Biochemist: The target is a response regulator transcription factor from Burkholderiales, or possibly one domain of it: MPPAYRIAVVESDDLMRQLIVQWLAEAGHTVTVAQPGTLAGLQVDLVIANVSSPRSAAPLVRRLKALQHVPLIVLSARLGRGQGTSAPLIGQLGAAAVLPKPFTHGELMQAVETAMG

The starting nanobody, numbered sequentially along its chain, is: QVQLVESGGGLVQPGGSLRLSCAASGSISSIKDMGWYRQAPGKQRELVAHIFSRGNTIYADSVKGRFTISRDNAKNTVYLQMNSLKPEDTAVYYCNEGEPQVGYSSRLVADNADSWGQGTQVTVSS

Computed backbone of the complex, before any changes:
Amino acid sequence: MPPAYRIAVVESDDLMRQLIVQWLAEAGHTVTVAQPGTLAGLQVDLVIANVSSPRSAAPLVRRLKALQHVPLIVLSARLGRGQGTSAPLIGQLGAAAVLPKPFTHGELMQAVETAMG
Amino acid sequence: QVQLVESGGGLVQPGGSLRLSCAASGSISSIKDMGWYRQAPGKQRELVAHIFSRGNTIYADSVKGRFTISRDNAKNTVYLQMNSLKPEDTAVYYCNEGEPQVGYSSRLVADNADSWGQGTQVTVSS
Repeated sequence: MPPAYRIAVVESDDLMRQLIVQWLAEAGHTVTVAQPGTLAGLQVDLVIANVSSPRSAAPLVRRLKALQHVPLIVLSARLGRGQGTSAPLIGQLGAAAVLPKPFTHGELMQAVETAMG
Repeated sequence: QVQLVESGGGLVQPGGSLRLSCAASGSISSIKDMGWYRQAPGKQRELVAHIFSRGNTIYADSVKGRFTISRDNAKNTVYLQMNSLKPEDTAVYYCNEGEPQVGYSSRLVADNADSWGQGTQVTVSS
């Protein structure tokens, strides 16, 4: 049986959020929609969060560090637009992975397996 | 290869209703995942509603409570019931098959983004 995780999703776009939640729920995960400000009160195994810029990422990182031992997958559109890599952003955030937009159902599932493995 | 034909558009007054149909033909595969998209003049095409293979649905916030997507598997047809129509709903409406991808910024990207039908025009005007 594949493992089931408690996953917090931080994504403000209504359709993207609904699709991500649907895919994770189909895989058997328990999904909570969250804001960066509400993460500290959650008991989850994984956080999946949209990051639109390095500047907006700092509050998310601080709140995630309060959760100790909870990996982070960063969803980012910047990888599909610029010449920069996600490596500096991953290092600054301590992320387990970065999943560049656009991404498919299978790519999201693979990112979860990688982050939890 | 699946061919999709949209129909049911028209001119309606604000507050009116229309039901759009998306009929699938060609391939013998059942069509499970279908979405309705719309494109207003000068705007990018956007997802309005999607129905998943298991029957779950998602909606853009702008249409929740007013639009309902449904599927008739026996007819390989997906419908969009549009109630309480507003001038902002004026657009050409398209259906497309397959799960969308999580896309750039605030938009989902259709799985089969290179193959669109003619669409059906919906005009909401007094």

How does it sit?

Structural biologist: Structures and outcomes here are all computed, so any effect on binding may be mistaken. The binder's CDR2 and nearby framework lie against target Asp14, Leu15, Gln18, Leu19 and Gln22, on one helix. CDR3 reaches that helix too, along with target Trp23, His105 and the loop from Lys101 to Thr104.

Biochemist: What happens with Ile58→Phe and Glu99→His?

Structural biologist: Ile58, in CDR2, rests on target Leu15 and Gln18. Glu99, in CDR3, hydrogen-bonds to target Trp23 and His105, near the like-charged Glu26. The mutant ranks far lower than the start, with no reliable pose. The phenyl ring may be too bulky, or histidine may miss those bonds.

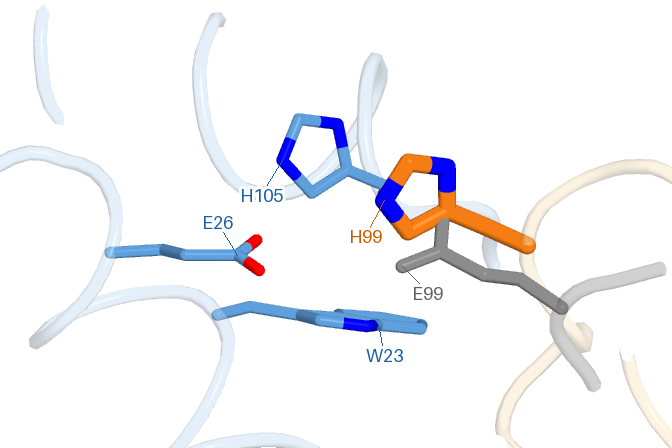
Glu99→His beside target Trp23, Glu26 and His105, with the old side chain gray, the new one orange and target residues blue. Each close-up shows one of several predicted models, with close polar atoms joined by dashes; some don't hold up in repeat predictions, and the text doesn't count them.

Biochemist: And Val102→Asp with Tyr104→Met, both in CDR3?

Structural biologist: Val102 nestles among target Met16, Trp23, Lys101 and Phe103, and its backbone hydrogen-bonds to that of Phe103. Tyr104 leans on target Pro102. This pair falls far behind in the prediction and cannot be placed confidently. Burying a charge in a greasy pocket is the likeliest cost.

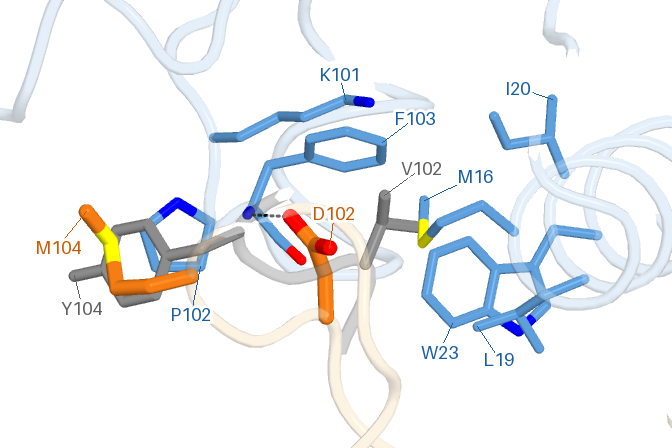
Val102→Asp and Tyr104→Met with target Met16, Trp23, Pro102 and Phe103.

Biochemist: What about Phe52→Leu and Ile58→Arg in CDR2?

Structural biologist: Phe52 covers target Leu19 and Gln22, while Ile58 meets target Leu15 and Gln18. The mutant ranks far lower, its pose uncertain. A smaller side chain and a charged one could each leave those leucines poorly covered.

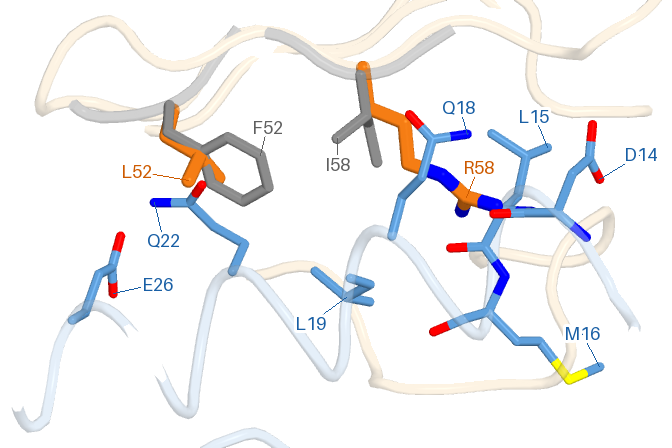
Phe52→Leu and Ile58→Arg, laid onto the earlier pose, near target Leu15, Gln18, Leu19 and Gln22.

Biochemist: Suppose Glu99→Asn accompanies Val102→Asp.

Structural biologist: Glu99 bonds to target Trp23 and His105, and Val102 fills the pocket by target Met16 and Phe103. The combination comes out far behind, without a dependable pose. Both mutants with Asp102 fare this way, which casts suspicion on it, though neither isolates it.

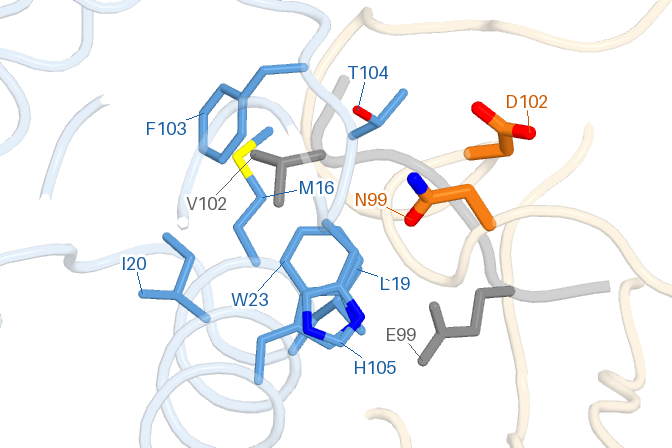
Glu99→Asn and Val102→Asp, laid onto the earlier pose, by target Met16, Trp23, Phe103 and His105.

Biochemist: How do Ser106→Gly and Asp114→Glu fare?

Structural biologist: Both are in CDR3, where Ser106 grazes target Asp13 and Met16, and Asp114 has no lasting contact. The ranking is essentially unchanged, so the start remains the current lead. Gly106 also brushes target Lys101 and Glu114 stays free, so the interface hardly changes.

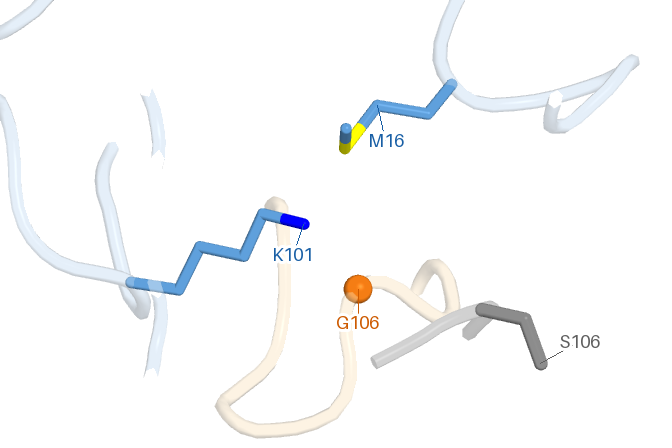
Ser106→Gly near target Met16 and Lys101, with the old binder laid onto the new pose.

Biochemist: And Gln101→Val together with Ser106→Gly?

Structural biologist: Gln101, in CDR3, lies against target Thr104, and Ser106 skims target Asp13 and Met16. This mutant comes out far ahead in the prediction and becomes the current lead. Val101 still meets Thr104, and Gly106 adds a light touch on target Lys101. Elsewhere, binder Ile58 reaches target Leu19 and binder Lys64 forms a salt bridge with target Asp14, while binder Glu99 stops packing against target Trp23. Since Gly106 made no difference alongside Glu114, a compact valine may be what settles the loop, perhaps with the glycine's help.

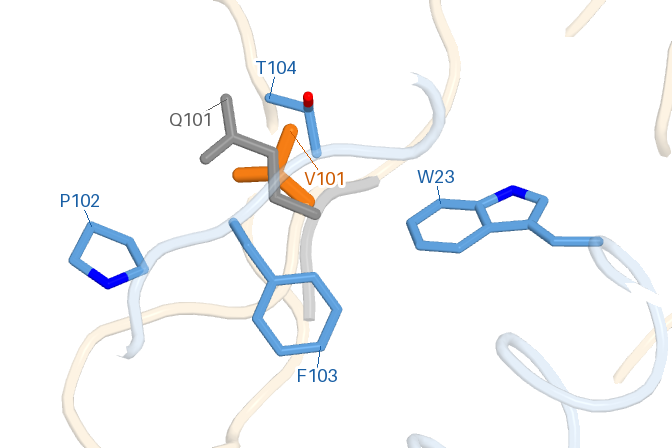
Gln101→Val beside target Trp23, Phe103 and Thr104.

Biochemist: From there, what do Val101→Met and Gly106→Asn do?

Structural biologist: Val101 sits on target Thr104, and Gly106 just reaches target Asp13, Met16 and Lys101. The mutant ranks lower than the current lead. Met101 keeps the Thr104 contact, but Asn106 holds none steadily. Larger side chains may suit this stretch of loop less well.

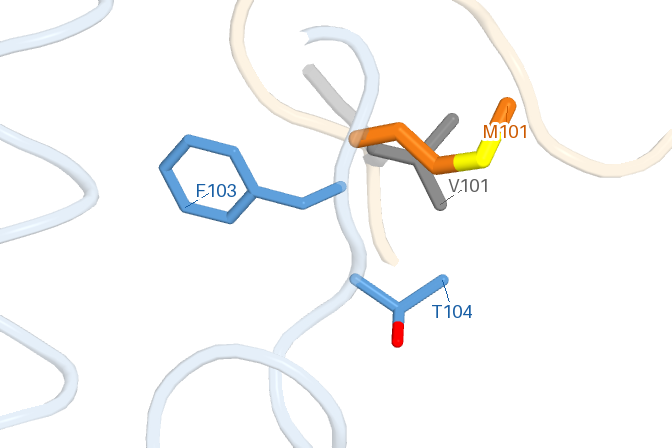
Val101→Met next to target Phe103 and Thr104.

Biochemist: What of Tyr104→Glu and Leu108→Ile?

Structural biologist: Tyr104 now only grazes target Arg78, Lys101 and Pro102. Leu108, also in CDR3, presses on target Leu15, Met16 and Leu19. The pair ranks higher, and both replacements join Val101 and Gly106 in the current lead. Ile108 keeps the same partners, while Glu104 brushes target Ala77, Lys101 and Pro102. Glutamate may suit the positive surroundings, or isoleucine may fit more snugly; the contacts don't settle it.

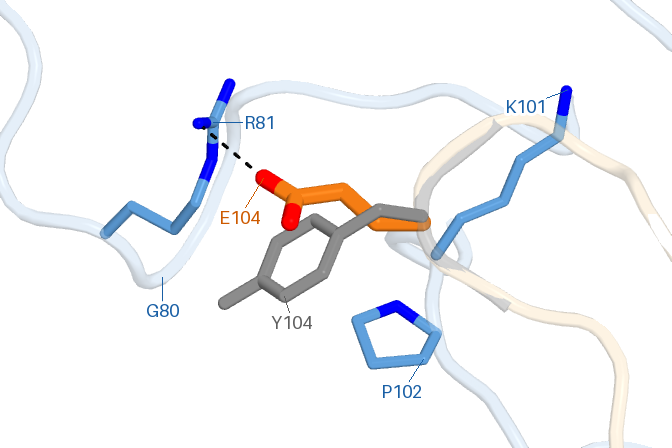
Tyr104→Glu near target Arg81, Lys101 and Pro102.

Biochemist: And Asp111→Ser with Ala113→Tyr?

Structural biologist: Neither CDR3 residue has a steady partner on the target. The mutant comes out about level, and the current lead stays. The new side chains make no steady contact either, which probably explains the tolerance.

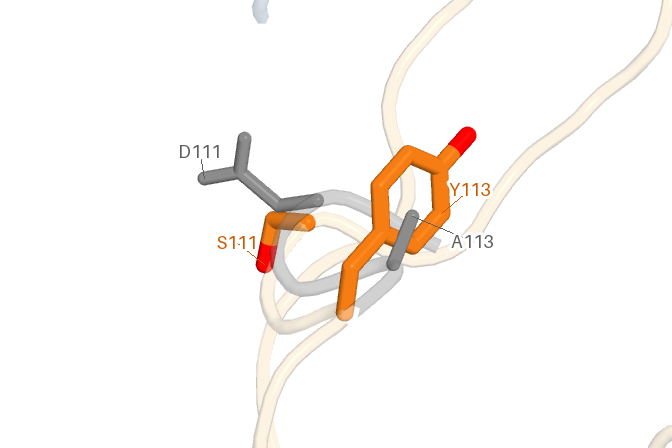
Asp111→Ser and Ala113→Tyr, with no target residue close enough to draw.

Biochemist: How about Ile58→Thr and Pro100→Ser?

Structural biologist: Ile58 now spans target Leu15, Gln18 and Leu19, and Pro100, in CDR3, also rests on that Leu19. The prediction puts this mutant far behind, with no trustworthy pose. Both replacements bring hydroxyls to a nonpolar patch, and losing proline may loosen the loop.

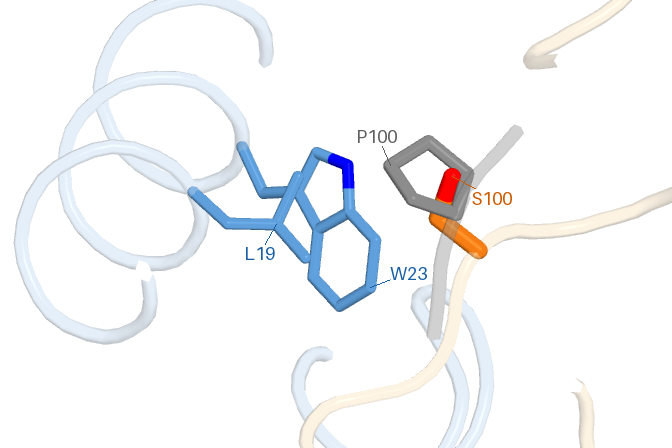
Pro100→Ser by target Leu19 and Trp23.

Biochemist: What comes of Arg54→Lys and Gly103→Leu?

Structural biologist: Arg54, in CDR2, skims target Glu26, and Gly103, in CDR3, skims target Lys101 and Pro102. The mutant ranks lower. Lys54 settles against Glu26, while Leu103 adds no firm contact. Binder Pro100 gains target Trp23, but binder Val102 loses it, and binder Asp61 no longer packs against target Asp14. Replacing glycine might shift the neighbouring valine in its pocket.

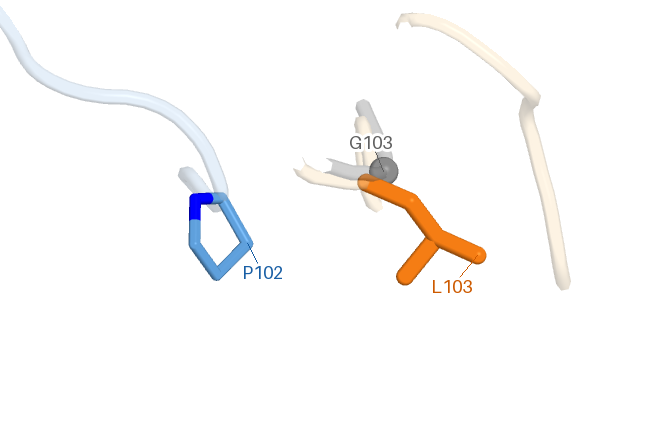
Gly103→Leu beside target Pro102.

Biochemist: And Glu99→Gln with Val101→Ala?

Structural biologist: Glu99 hydrogen-bonds to target His105 and lies against it, still near target Glu26. Val101 contacts target Thr104. The result is roughly a tie, leaving the current lead in place. Gln99 keeps touching His105 but bonds to target Trp23, and Ala101 only brushes target Trp23, Phe103 and Thr104. One charge repulsion goes, yet binder Asp33 now approaches Glu26, as does binder Phe52. Gains and losses may cancel.

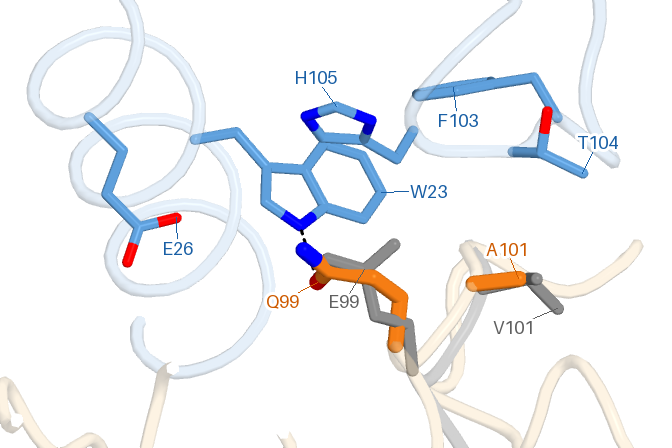
Glu99→Gln and Val101→Ala with target Trp23, Glu26, Thr104 and His105.

Biochemist: What follows from Ile58→Gly and Ile108→Lys?

Structural biologist: Both isoleucines cover target Leu15 and Leu19, with Ile58 also on target Gln18 and Ile108 on target Met16. This mutant ranks far lower. Gly58 makes only glancing contacts, and Lys108 none that persist. Binder His50 meets Leu19, and the backbone bonding of binder Tyr59 moves from Gln18 to target Asp14 and Leu15. Stripping the nonpolar cover seems to let the binder slip.

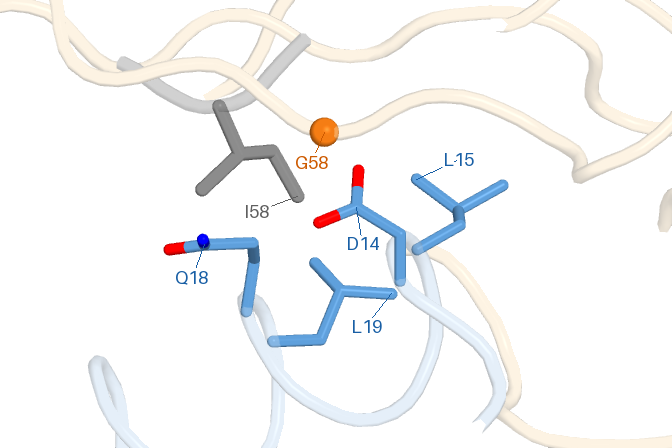
Ile58→Gly near target Asp14, Leu15, Gln18 and Leu19.

Biochemist: Consider Glu104→Tyr and Gly106→Lys.

Structural biologist: Glu104 lightly touches target Ala77, Lys101 and Pro102, and Gly106 target Met16 and Lys101. The pair lands far behind in the prediction. Tyr104 lies on Pro102 and Lys106 on target Asp13, so firmer contacts are no guarantee. Trading a negative charge for a positive one near target Lys101 may hurt, as may losing glycine's flexibility.

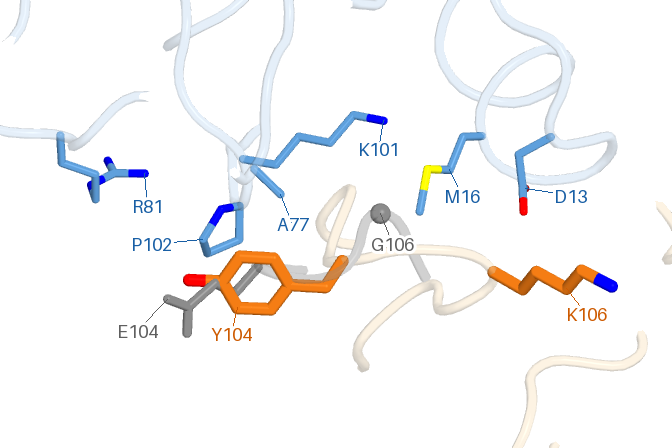
Glu104→Tyr and Gly106→Lys among target Asp13, Met16, Lys101 and Pro102.

Biochemist: What about Ile58→Asn and Gly106→Val?

Structural biologist: Ile58 lies across target Leu15, Gln18 and Leu19, while Gly106 skirts target Met16 and Lys101. The mutant ranks far lower and has no convincing pose. An amide is probably a poor cover for leucines, and valine may strain the loop.

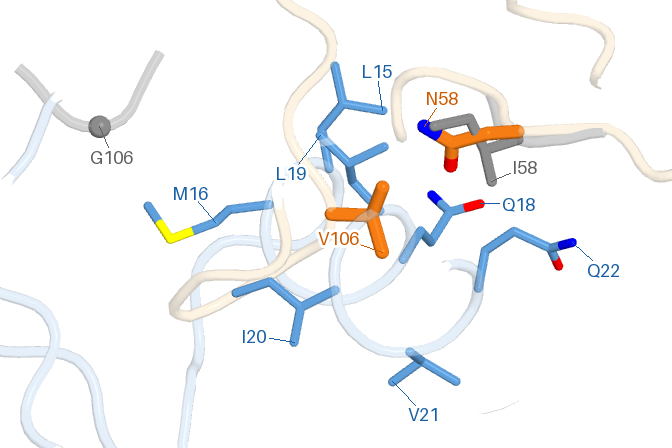
Ile58→Asn and Gly106→Val, laid onto the earlier pose, with target Leu15, Met16, Gln18 and Leu19.

Biochemist: And Val101→Gln with Gly106→Ser?

Structural biologist: These restore the starting residues where Val101 meets target Thr104 and Gly106 grazes target Met16 and Lys101. The mutant comes out far behind. Gln101 still touches Thr104, Ser106 hydrogen-bonds to target Lys101, and binder Glu99 again packs against target Trp23. This mirrors the earlier gain, and loop shape may matter more than the added bond.

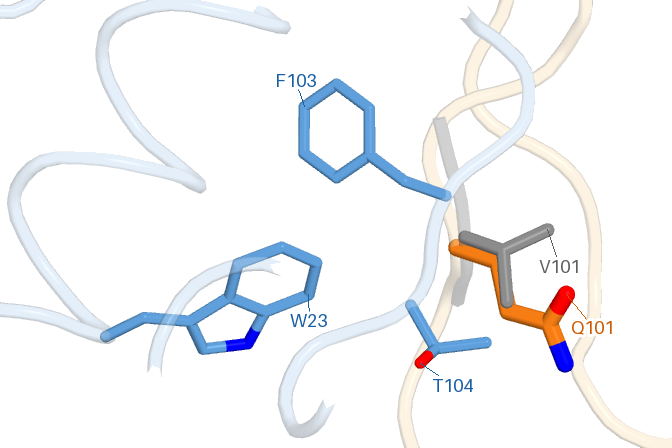
Val101→Gln beside target Trp23, Phe103 and Thr104.

Biochemist: Which design is best overall?

Structural biologist: The one carrying Gln101→Val, Tyr104→Glu, Ser106→Gly and Leu108→Ile. It ranks far higher than the start, and its interface is predicted with confidence. Its sequence is: QVQLVESGGGLVQPGGSLRLSCAASGSISSIKDMGWYRQAPGKQRELVAHIFSRGNTIYADSVKGRFTISRDNAKNTVYLQMNSLKPEDTAVYYCNEGEPVVGESGRIVADNADSWGQGTQVTVSS

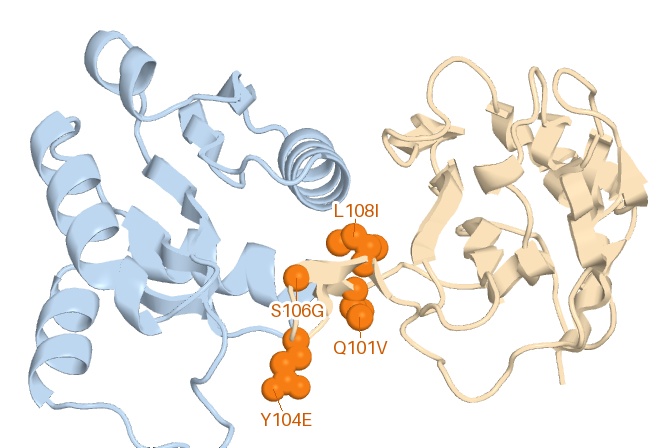
The final complex, target pale blue and binder pale orange, with side chains that differ from the start as orange spheres.

Biochemist: So what does this target want from a binder?

Structural biologist: Replacements always come in pairs, so individual preferences are inferences. The predictions favor nonpolar cover over target Leu15, Met16 and Leu19, supplied by binder Leu47, Phe52, Ile58, Pro100 and Ile108. They also favor binder Val102 in the pocket by target Trp23 and Phe103, with its backbone hydrogen bond. Around that core, binder Asn56 and Tyr59 bond to target Gln22 and Gln18, and binder Lys64 pairs with target Asp14.

In CDR3, the favored choices are glutamate or glutamine at 99, a small nonpolar side chain at 101, glycine at 103 and 106, and possibly glutamate at 104. Binder positions 111, 113 and 114 appear tolerant. The predictions argue against charge at 102 or 108, bulk at 106, and replacing Ile58, since every mutant that does so ranks far lower.